Client: The target is the GAF domain of the methyl sulfide methyltransferase-associated sensor from Methanosarcina acetivorans.

Target sequence: ASLKEITDFAREEAVRLTGSKLGYLAFMDAYESTLVMHSWSDSAMEECSIEDKQFVYPVKSMGLWGEAVRQRKPIITNDYPAPNPLKKGYPKNHVHLIRHLNIPVFDGKRIVAVAGVGNKEENYDESDVRQLTLLMQGMWQLIQ

Starting minibinder: GMSIIEIIDLLIKVIKLIKKIAKKKKLSDKQEQDAFDDAHDKIIEKLGSITFEEIEKMLRKKYN

Predicted starting complex, target first:
Amino acid sequence: ASLKEITDFAREEAVRLTGSKLGYLAFMDAYESTLVMHSWSDSAMEECSIEDKQFVYPVKSMGLWGEAVRQRKPIITNDYPAPNPLKKGYPKNHVHLIRHLNIPVFDGKRIVAVAGVGNKEENYDESDVRQLTLLMQGMWQLIQ
Amino acid sequence: GMSIIEIIDLLIKVIKLIKKIAKKKKLSDKQEQDAFDDAHDKIIEKLGSITFEEIEKMLRKKYN
């Protein structure tokens, strides 16, 4: 199976396991400065501009989606529409997110990817974090 | 050996098992974290050679 097929499968299963409605996986460059969107549900990108659909995002220009990289830990946002200074930058405020969880994926000390899910019907919790982490860390080990 | 898709399916089955055990035995957040850590460590240790049944036996022994 191709890399795209494997990562699409893992993303789809992450969405299903967490009871989410959308998901995405982006790969990080060697300097932890740029994310390249690799696999996504259409709704994750539905309201992005054409520039956003070029799939390359500097971390410093990303708002809440970049926070997992900056803090180097999973980030749960269970009231995404609420005002939040961290929502400056990409994605824009018009993204149809209600609840969001993303995690950094590590290879040693380096963040190699960010995986995210959105719009679970209930709040995300630490069990969701653990499920997403095991799946995505496992996937990363396998594609090496 | 197992294909990458088969190994991802193993991860999914393990996740579902831990969720089932955690709910049935009312594991605390720490106990659930420990179960995920245990599973992660075992999968990394024996990547590609471990079966679901081996992980299930380990987890049920510890958390049953």
């Amino acid at each position: 199976a191709s890399l795209k097929e494997i990562t699409d499968f893992a993303r789809e299963e992450a969405v299903r396991l967490t009871g989410s409605k959308l998901g995405y996986l982006a790969f990080m460059d060697a300097y932890e400065s740029t994310l390249v969107m690799h696999s996504w549900s259409d709704s994750a990108m539905e309201e992005c501009s054409i520039e956003d659909k070029q799939f390359v995002y500097p971390v410093k220009s990303m708002g809440l989606w970049g926070e997992a990289v900056r803090q180097r830990k999973p980030i749960i946002t269970n009231d995404y529409p609420a005002p939040n200074p961290l929502k400056k930058g990409y994605p824009k405020n018009h993204v149809h997110l209600i609840r969001h969880l993303n995690i950094p994926v590590f290879d040693g000390k380096r963040i190699v990817a960010v995986a995210g899910v959105g719009n679970k019907e209930e709040n995300y919790d630490e069990s969701d974090v653990r499920q997403l982490t095991l799946l995505m860390q496992g996937m990363w080990q396998l594609i090496q | 050996g197992m294909s990458i898709i088969e190994i991802i399916d193993l991860l999914i089955k393990v996740i579902k098992l831990i969720k089932k055990i955690a709910k049935k035995k009312k594991l605390s957040d720490k106990q659930e974290q420990d179960a995920f850590d245990d599973a992660h460590d075992k999968i990394i240790e024996k990547l590609g050679s471990i079966t679901f049944e081996e992980i299930e036996k380990m987890l049920r022994k510890k958390y049953n």

Consultant: All the structures and binding outcomes here are computed predictions, and none comes from an assay.

Client: F36W in the binder: keep or toss?

Consultant: Toss; predicted binding worsens sharply. Phe36, on the binder's second helix, rests against the target's Arg130, Gln131 and Leu134. With tryptophan, no reliable bound arrangement emerges, so there are no new contacts to interpret. The larger ring may simply not fit.

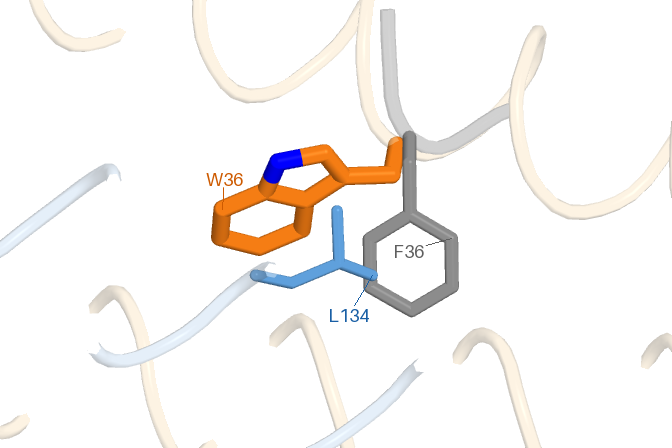
F36W beside target Leu134, with the old binder laid onto the new pose, the old side chain gray, the new one orange and the target blue. In every panel, a dashed line is a polar contact in that particular model; some don't hold up in repeat predictions, and the text doesn't count them.

Client: Does I8L tend to improve or spoil binding?

Consultant: It is predicted to improve it greatly, and this variant becomes the running best. On the binder's first helix, Ile8 touches only the target's Phe9, whereas Leu8 also reaches Met139 and Leu142. Leucine is the same size but branches farther from the backbone, which probably lets it fill this hydrophobic patch better.

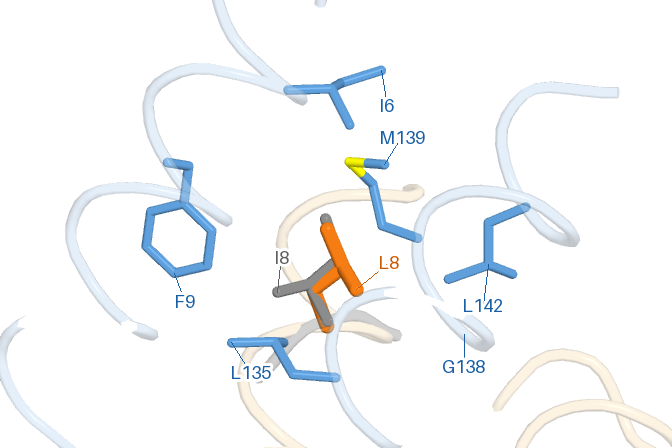
I8L among target Ile6, Phe9, Leu135, Gly138, Met139 and Leu142.

Client: If I introduce I44M, what happens to binding?

Consultant: Predicted binding stays about level, so Ile44 remains. From the binder's second helix it meets the target's Gly138, Gln141 and Leu142. Methionine keeps Gly138 and Leu142 but loses Gln141, and binder Glu32 stops packing against target Arg130. A more flexible hydrophobic chain seems to offer no advantage.

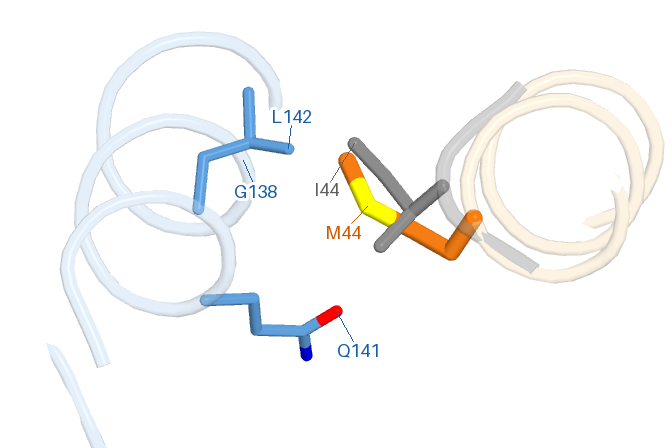
I44M with target Gly138, Gln141 and Leu142.

Client: After I12S, does the binder hold the target more or less avidly?

Consultant: More avidly, the predictions suggest, and Ser12 joins Leu8 in the running best. On the first helix, Ile12 lies against the target's Phe9, Glu13, Leu17 and Leu135. Serine keeps the Glu13 contact and hydrogen-bonds to both Glu13 and target Arg16, while binder Asp9 settles against Phe9. A small hydroxyl group plausibly suits these charged neighbours better than a hydrocarbon does.

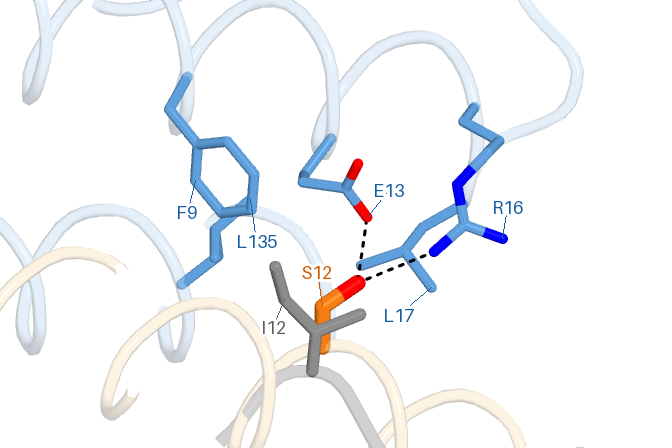
I12S with target Phe9, Glu13, Arg16, Leu17 and Leu135.

Client: Is Q33H one to keep or toss?

Consultant: Toss; computed binding is far worse. Gln33, on the second helix, leans on target Arg130. Histidine does too and adds a hydrogen bond to it, while binder His40 gains one to the backbone of target Gly138. However, the binder's Leu11 and Asp29 stop packing against the target's Leu134 and Arg130 respectively, and binder Lys19 loses its hydrogen bond to the backbone of target Leu17. The ring may unsettle the wider interface.

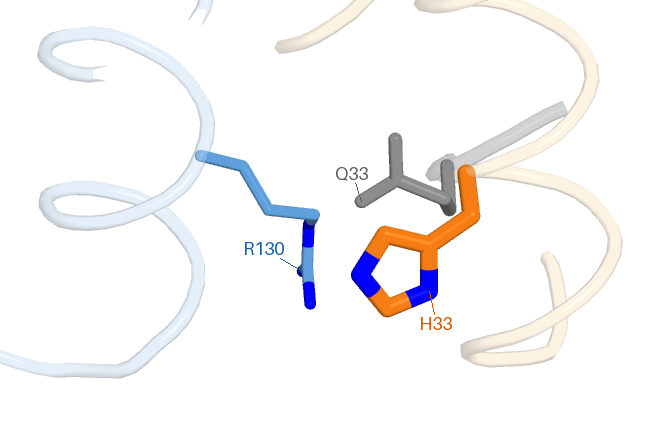
Q33H beside target Arg130.

Client: Could you tell me whether S12K improves or spoils binding?

Consultant: It is expected to spoil it badly, so Ser12 stays. Serine hydrogen-bonds to the target's Glu13 and Arg16, but the lysine variant has no trustworthy placement on the target. Although lysine could in principle pair with Glu13, its length or repulsion from Arg16 may get in the way.

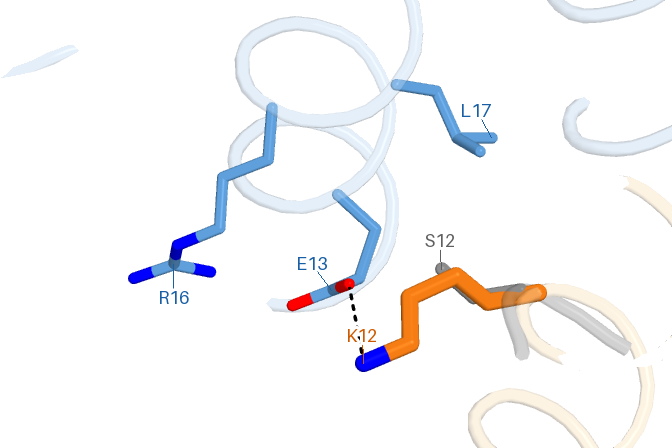
S12K with target Glu13, Arg16 and Leu17.

Client: Suppose I introduce S12M. What does binding do?

Consultant: Modelled binding falls steeply, and the running best is unchanged. Methionine removes the hydroxyl that engages the target's Glu13 and Arg16, and again the complex cannot be predicted with confidence. Since methionine is neutral, charge alone is unlikely to explain this position's preferences.

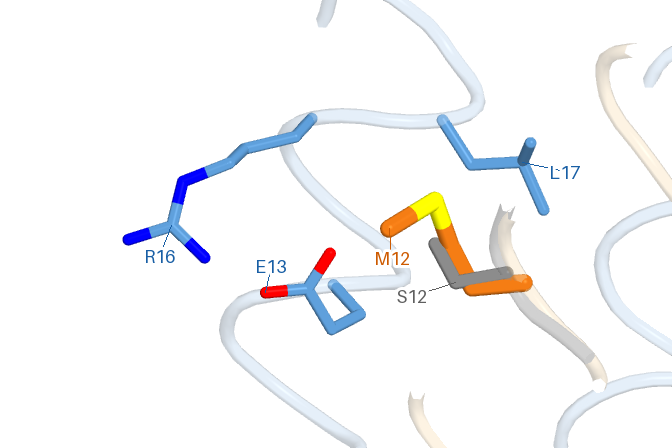
S12M with target Glu13, Arg16 and Leu17.

Client: With L8F, is binding more or less avid?

Consultant: Much less avid, by prediction, so Leu8 is retained. Leucine nestles among the target's Phe9, Met139 and Leu142, while phenylalanine yields no convincing complex. Taken with isoleucine's result, this suggests that the patch needs a particular shape as well as hydrophobicity.

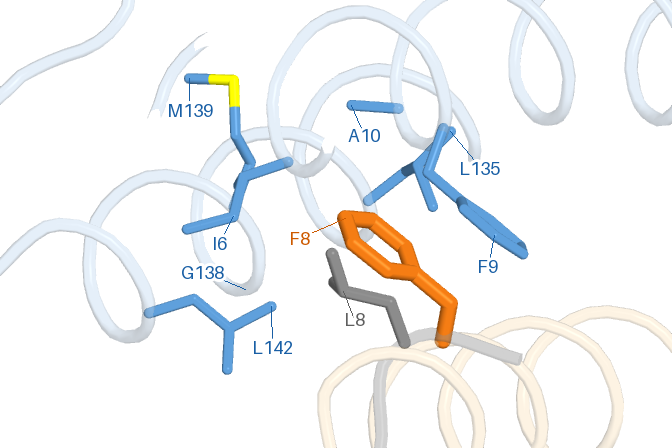
L8F among target Ile6, Phe9, Ala10, Leu135, Gly138, Met139 and Leu142.

Client: S12Y: keep or toss, binding-wise?

Consultant: Toss; predicted binding worsens. Tyrosine lies against the target's Glu13, Arg16 and Leu17 without serine's hydrogen bonds. Binder Lys19 loses its bond to the Leu17 backbone, and binder His40 trades its bond to target Gln141 for one to the Gly138 backbone. A small polar residue seems to suit position 12, though size is not the whole story, since tyrosine does less harm than lysine or methionine.

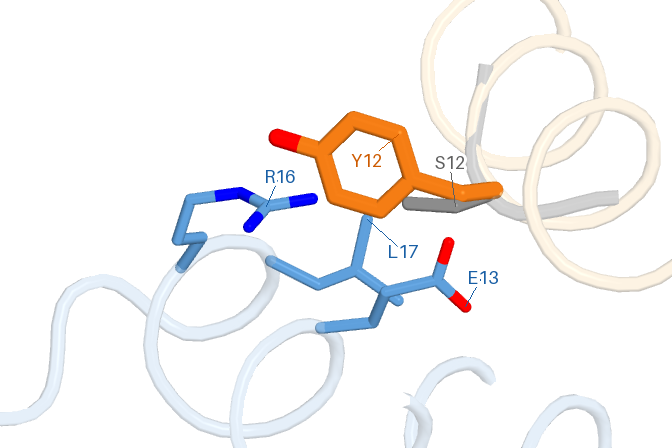
S12Y with target Glu13, Arg16 and Leu17.

Client: Would I15F tend to improve binding or spoil it?

Consultant: It seems to do neither in the predictions, so Ile15 stays. This first-helix residue touches the target's Leu17, Gln131, Leu134 and Leu135, and phenylalanine keeps all but Leu135. The salt bridge from binder Asp29 to target Arg130 gives way to one from binder Asp37. Binder Leu11 leaves Leu134, while binder His40 hydrogen-bonds to that residue's backbone. The gains and losses may roughly cancel.

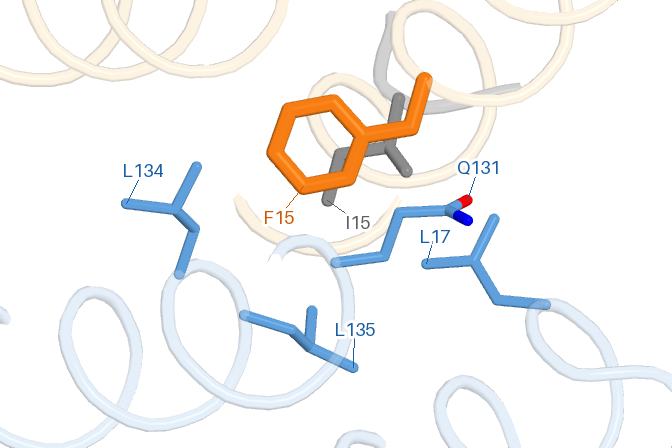
I15F with target Leu17, Gln131, Leu134 and Leu135.

Client: What happens to binding if I bring in K19Y?

Consultant: Computed binding decreases, so the edit is dropped. Lys19, on the first helix, touches target Gln131 and hydrogen-bonds to the backbone of target Leu17. Tyrosine keeps Gln131 and reaches target Ser127, but forfeits that bond. Elsewhere, binder Leu8 gains the target's Ala10 and Leu135, and binder Ile44 loses target Gly138. The added packing apparently cannot replace the hydrogen bond.

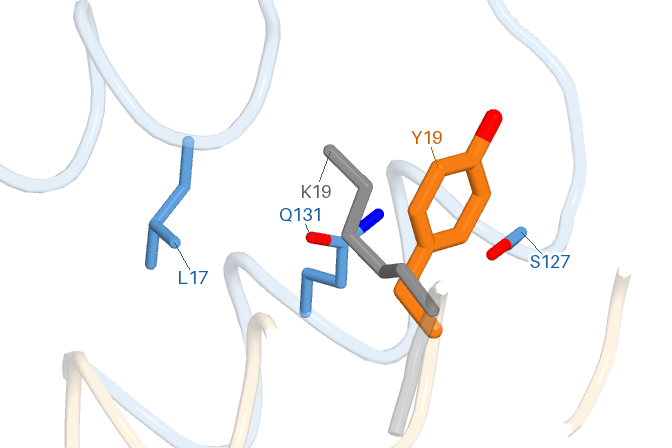
K19Y with target Leu17, Ser127 and Gln131.

Client: After Q33W, does the binder bind more or less avidly?

Consultant: Far less avidly, as modelled, so Gln33 stays. Glutamine touches only target Arg130, while tryptophan also spreads onto Thr133 and Leu134, and binder His40 gains contact with target Gly138. Yet the binder's Leu11, Lys19 and Asp29 lose the same contacts as with Q33H. That recurrence suggests a ring here shifts how both helices sit.

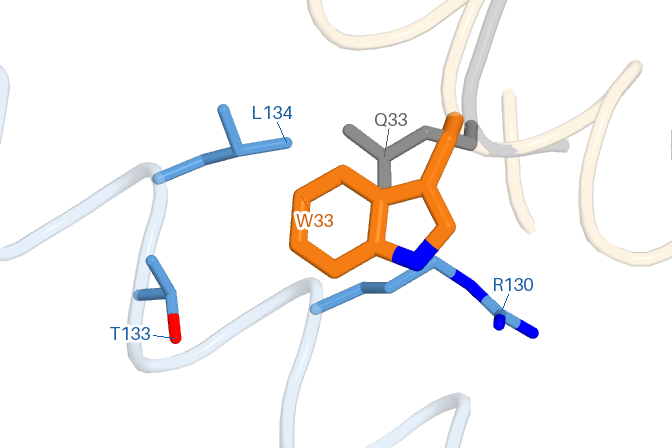
Q33W with target Arg130, Thr133 and Leu134.

Client: Keep or toss H40F?

Consultant: Either, as predicted binding is about the same, and the running best keeps His40. On the second helix, histidine touches target Leu134 and hydrogen-bonds to target Gln141. Phenylalanine covers the target's Leu134, Gln137, Gly138 and Gln141 without that bond, and binder Ile44 loses touch with Gly138. Broader packing perhaps just offsets the losses.

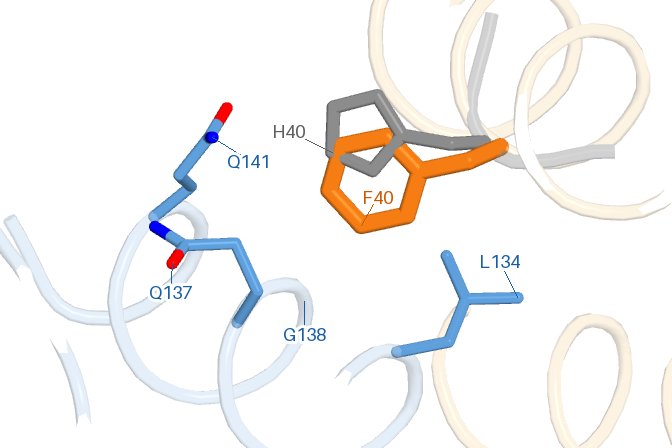
H40F with target Leu134, Gln137, Gly138 and Gln141.

Client: And does H40Y improve or spoil binding?

Consultant: It is predicted to improve it slightly, so Tyr40 enters the running best. Tyrosine gives up histidine's bond to target Gln141, but lies along the target's Leu134, Gln137 and Gly138 and hydrogen-bonds to the Gln137 backbone. Since phenylalanine brings no gain, the hydroxyl probably supplies the small advantage.

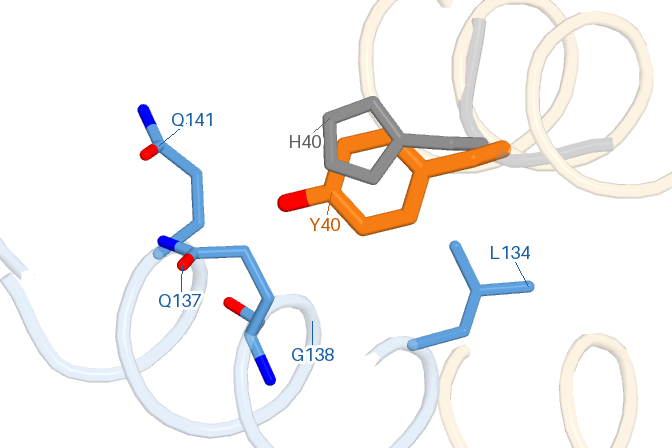
H40Y with target Leu134, Gln137, Gly138 and Gln141.

Client: Which design is best overall?

Consultant: The one carrying I8L+I12S+H40Y. It has a confidently modelled interface and is predicted to bind far better than the starting design.

Final sequence: GMSIIEILDLLSKVIKLIKKIAKKKKLSDKQEQDAFDDAYDKIIEKLGSITFEEIEKMLRKKYN

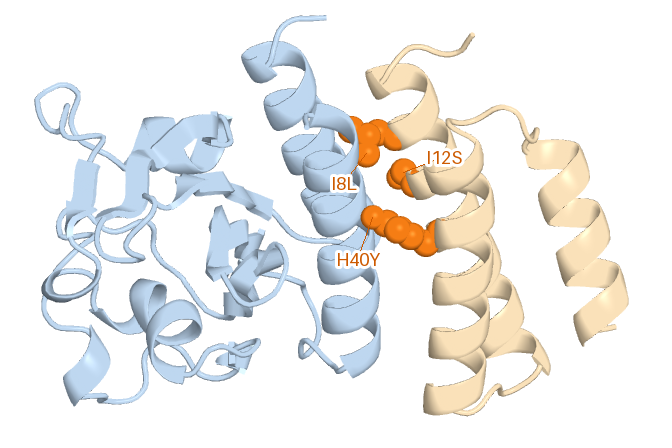
The whole final complex, with the target pale blue, the binder pale orange and the side chains that differ from the start as orange spheres.

Client: So what does this target want from a binder?

Consultant: The predictions favor a hydrophobic first-helix face, with the binder's Ile4, Ile5, Ile7 and Leu8 covering the target's Ile6, Phe9, Met139 and Leu142, and binder Leu11 and Ile15 meeting target Leu134. Leucine is the best fit tried at position 8. On the second helix, they favor phenylalanine at 36 and, narrowly, tyrosine at 40. Position 15 tolerates phenylalanine, and 44 tolerates methionine.

Around that core, they favor polar partners: a small serine at binder position 12 for target Glu13, lysine at 19 for the backbone of target Leu17, and glutamine at 33 beside target Arg130. The binder's Asp29 and Glu32 form salt bridges to that arginine, though no variant tests them.

They argue against tryptophan at 36, phenylalanine at 8, long or bulky side chains at 12, tyrosine at 19 and rings at 33. Extra local contacts seem a poor bargain when they cost the hydrogen bond from binder Lys19 to the target's backbone.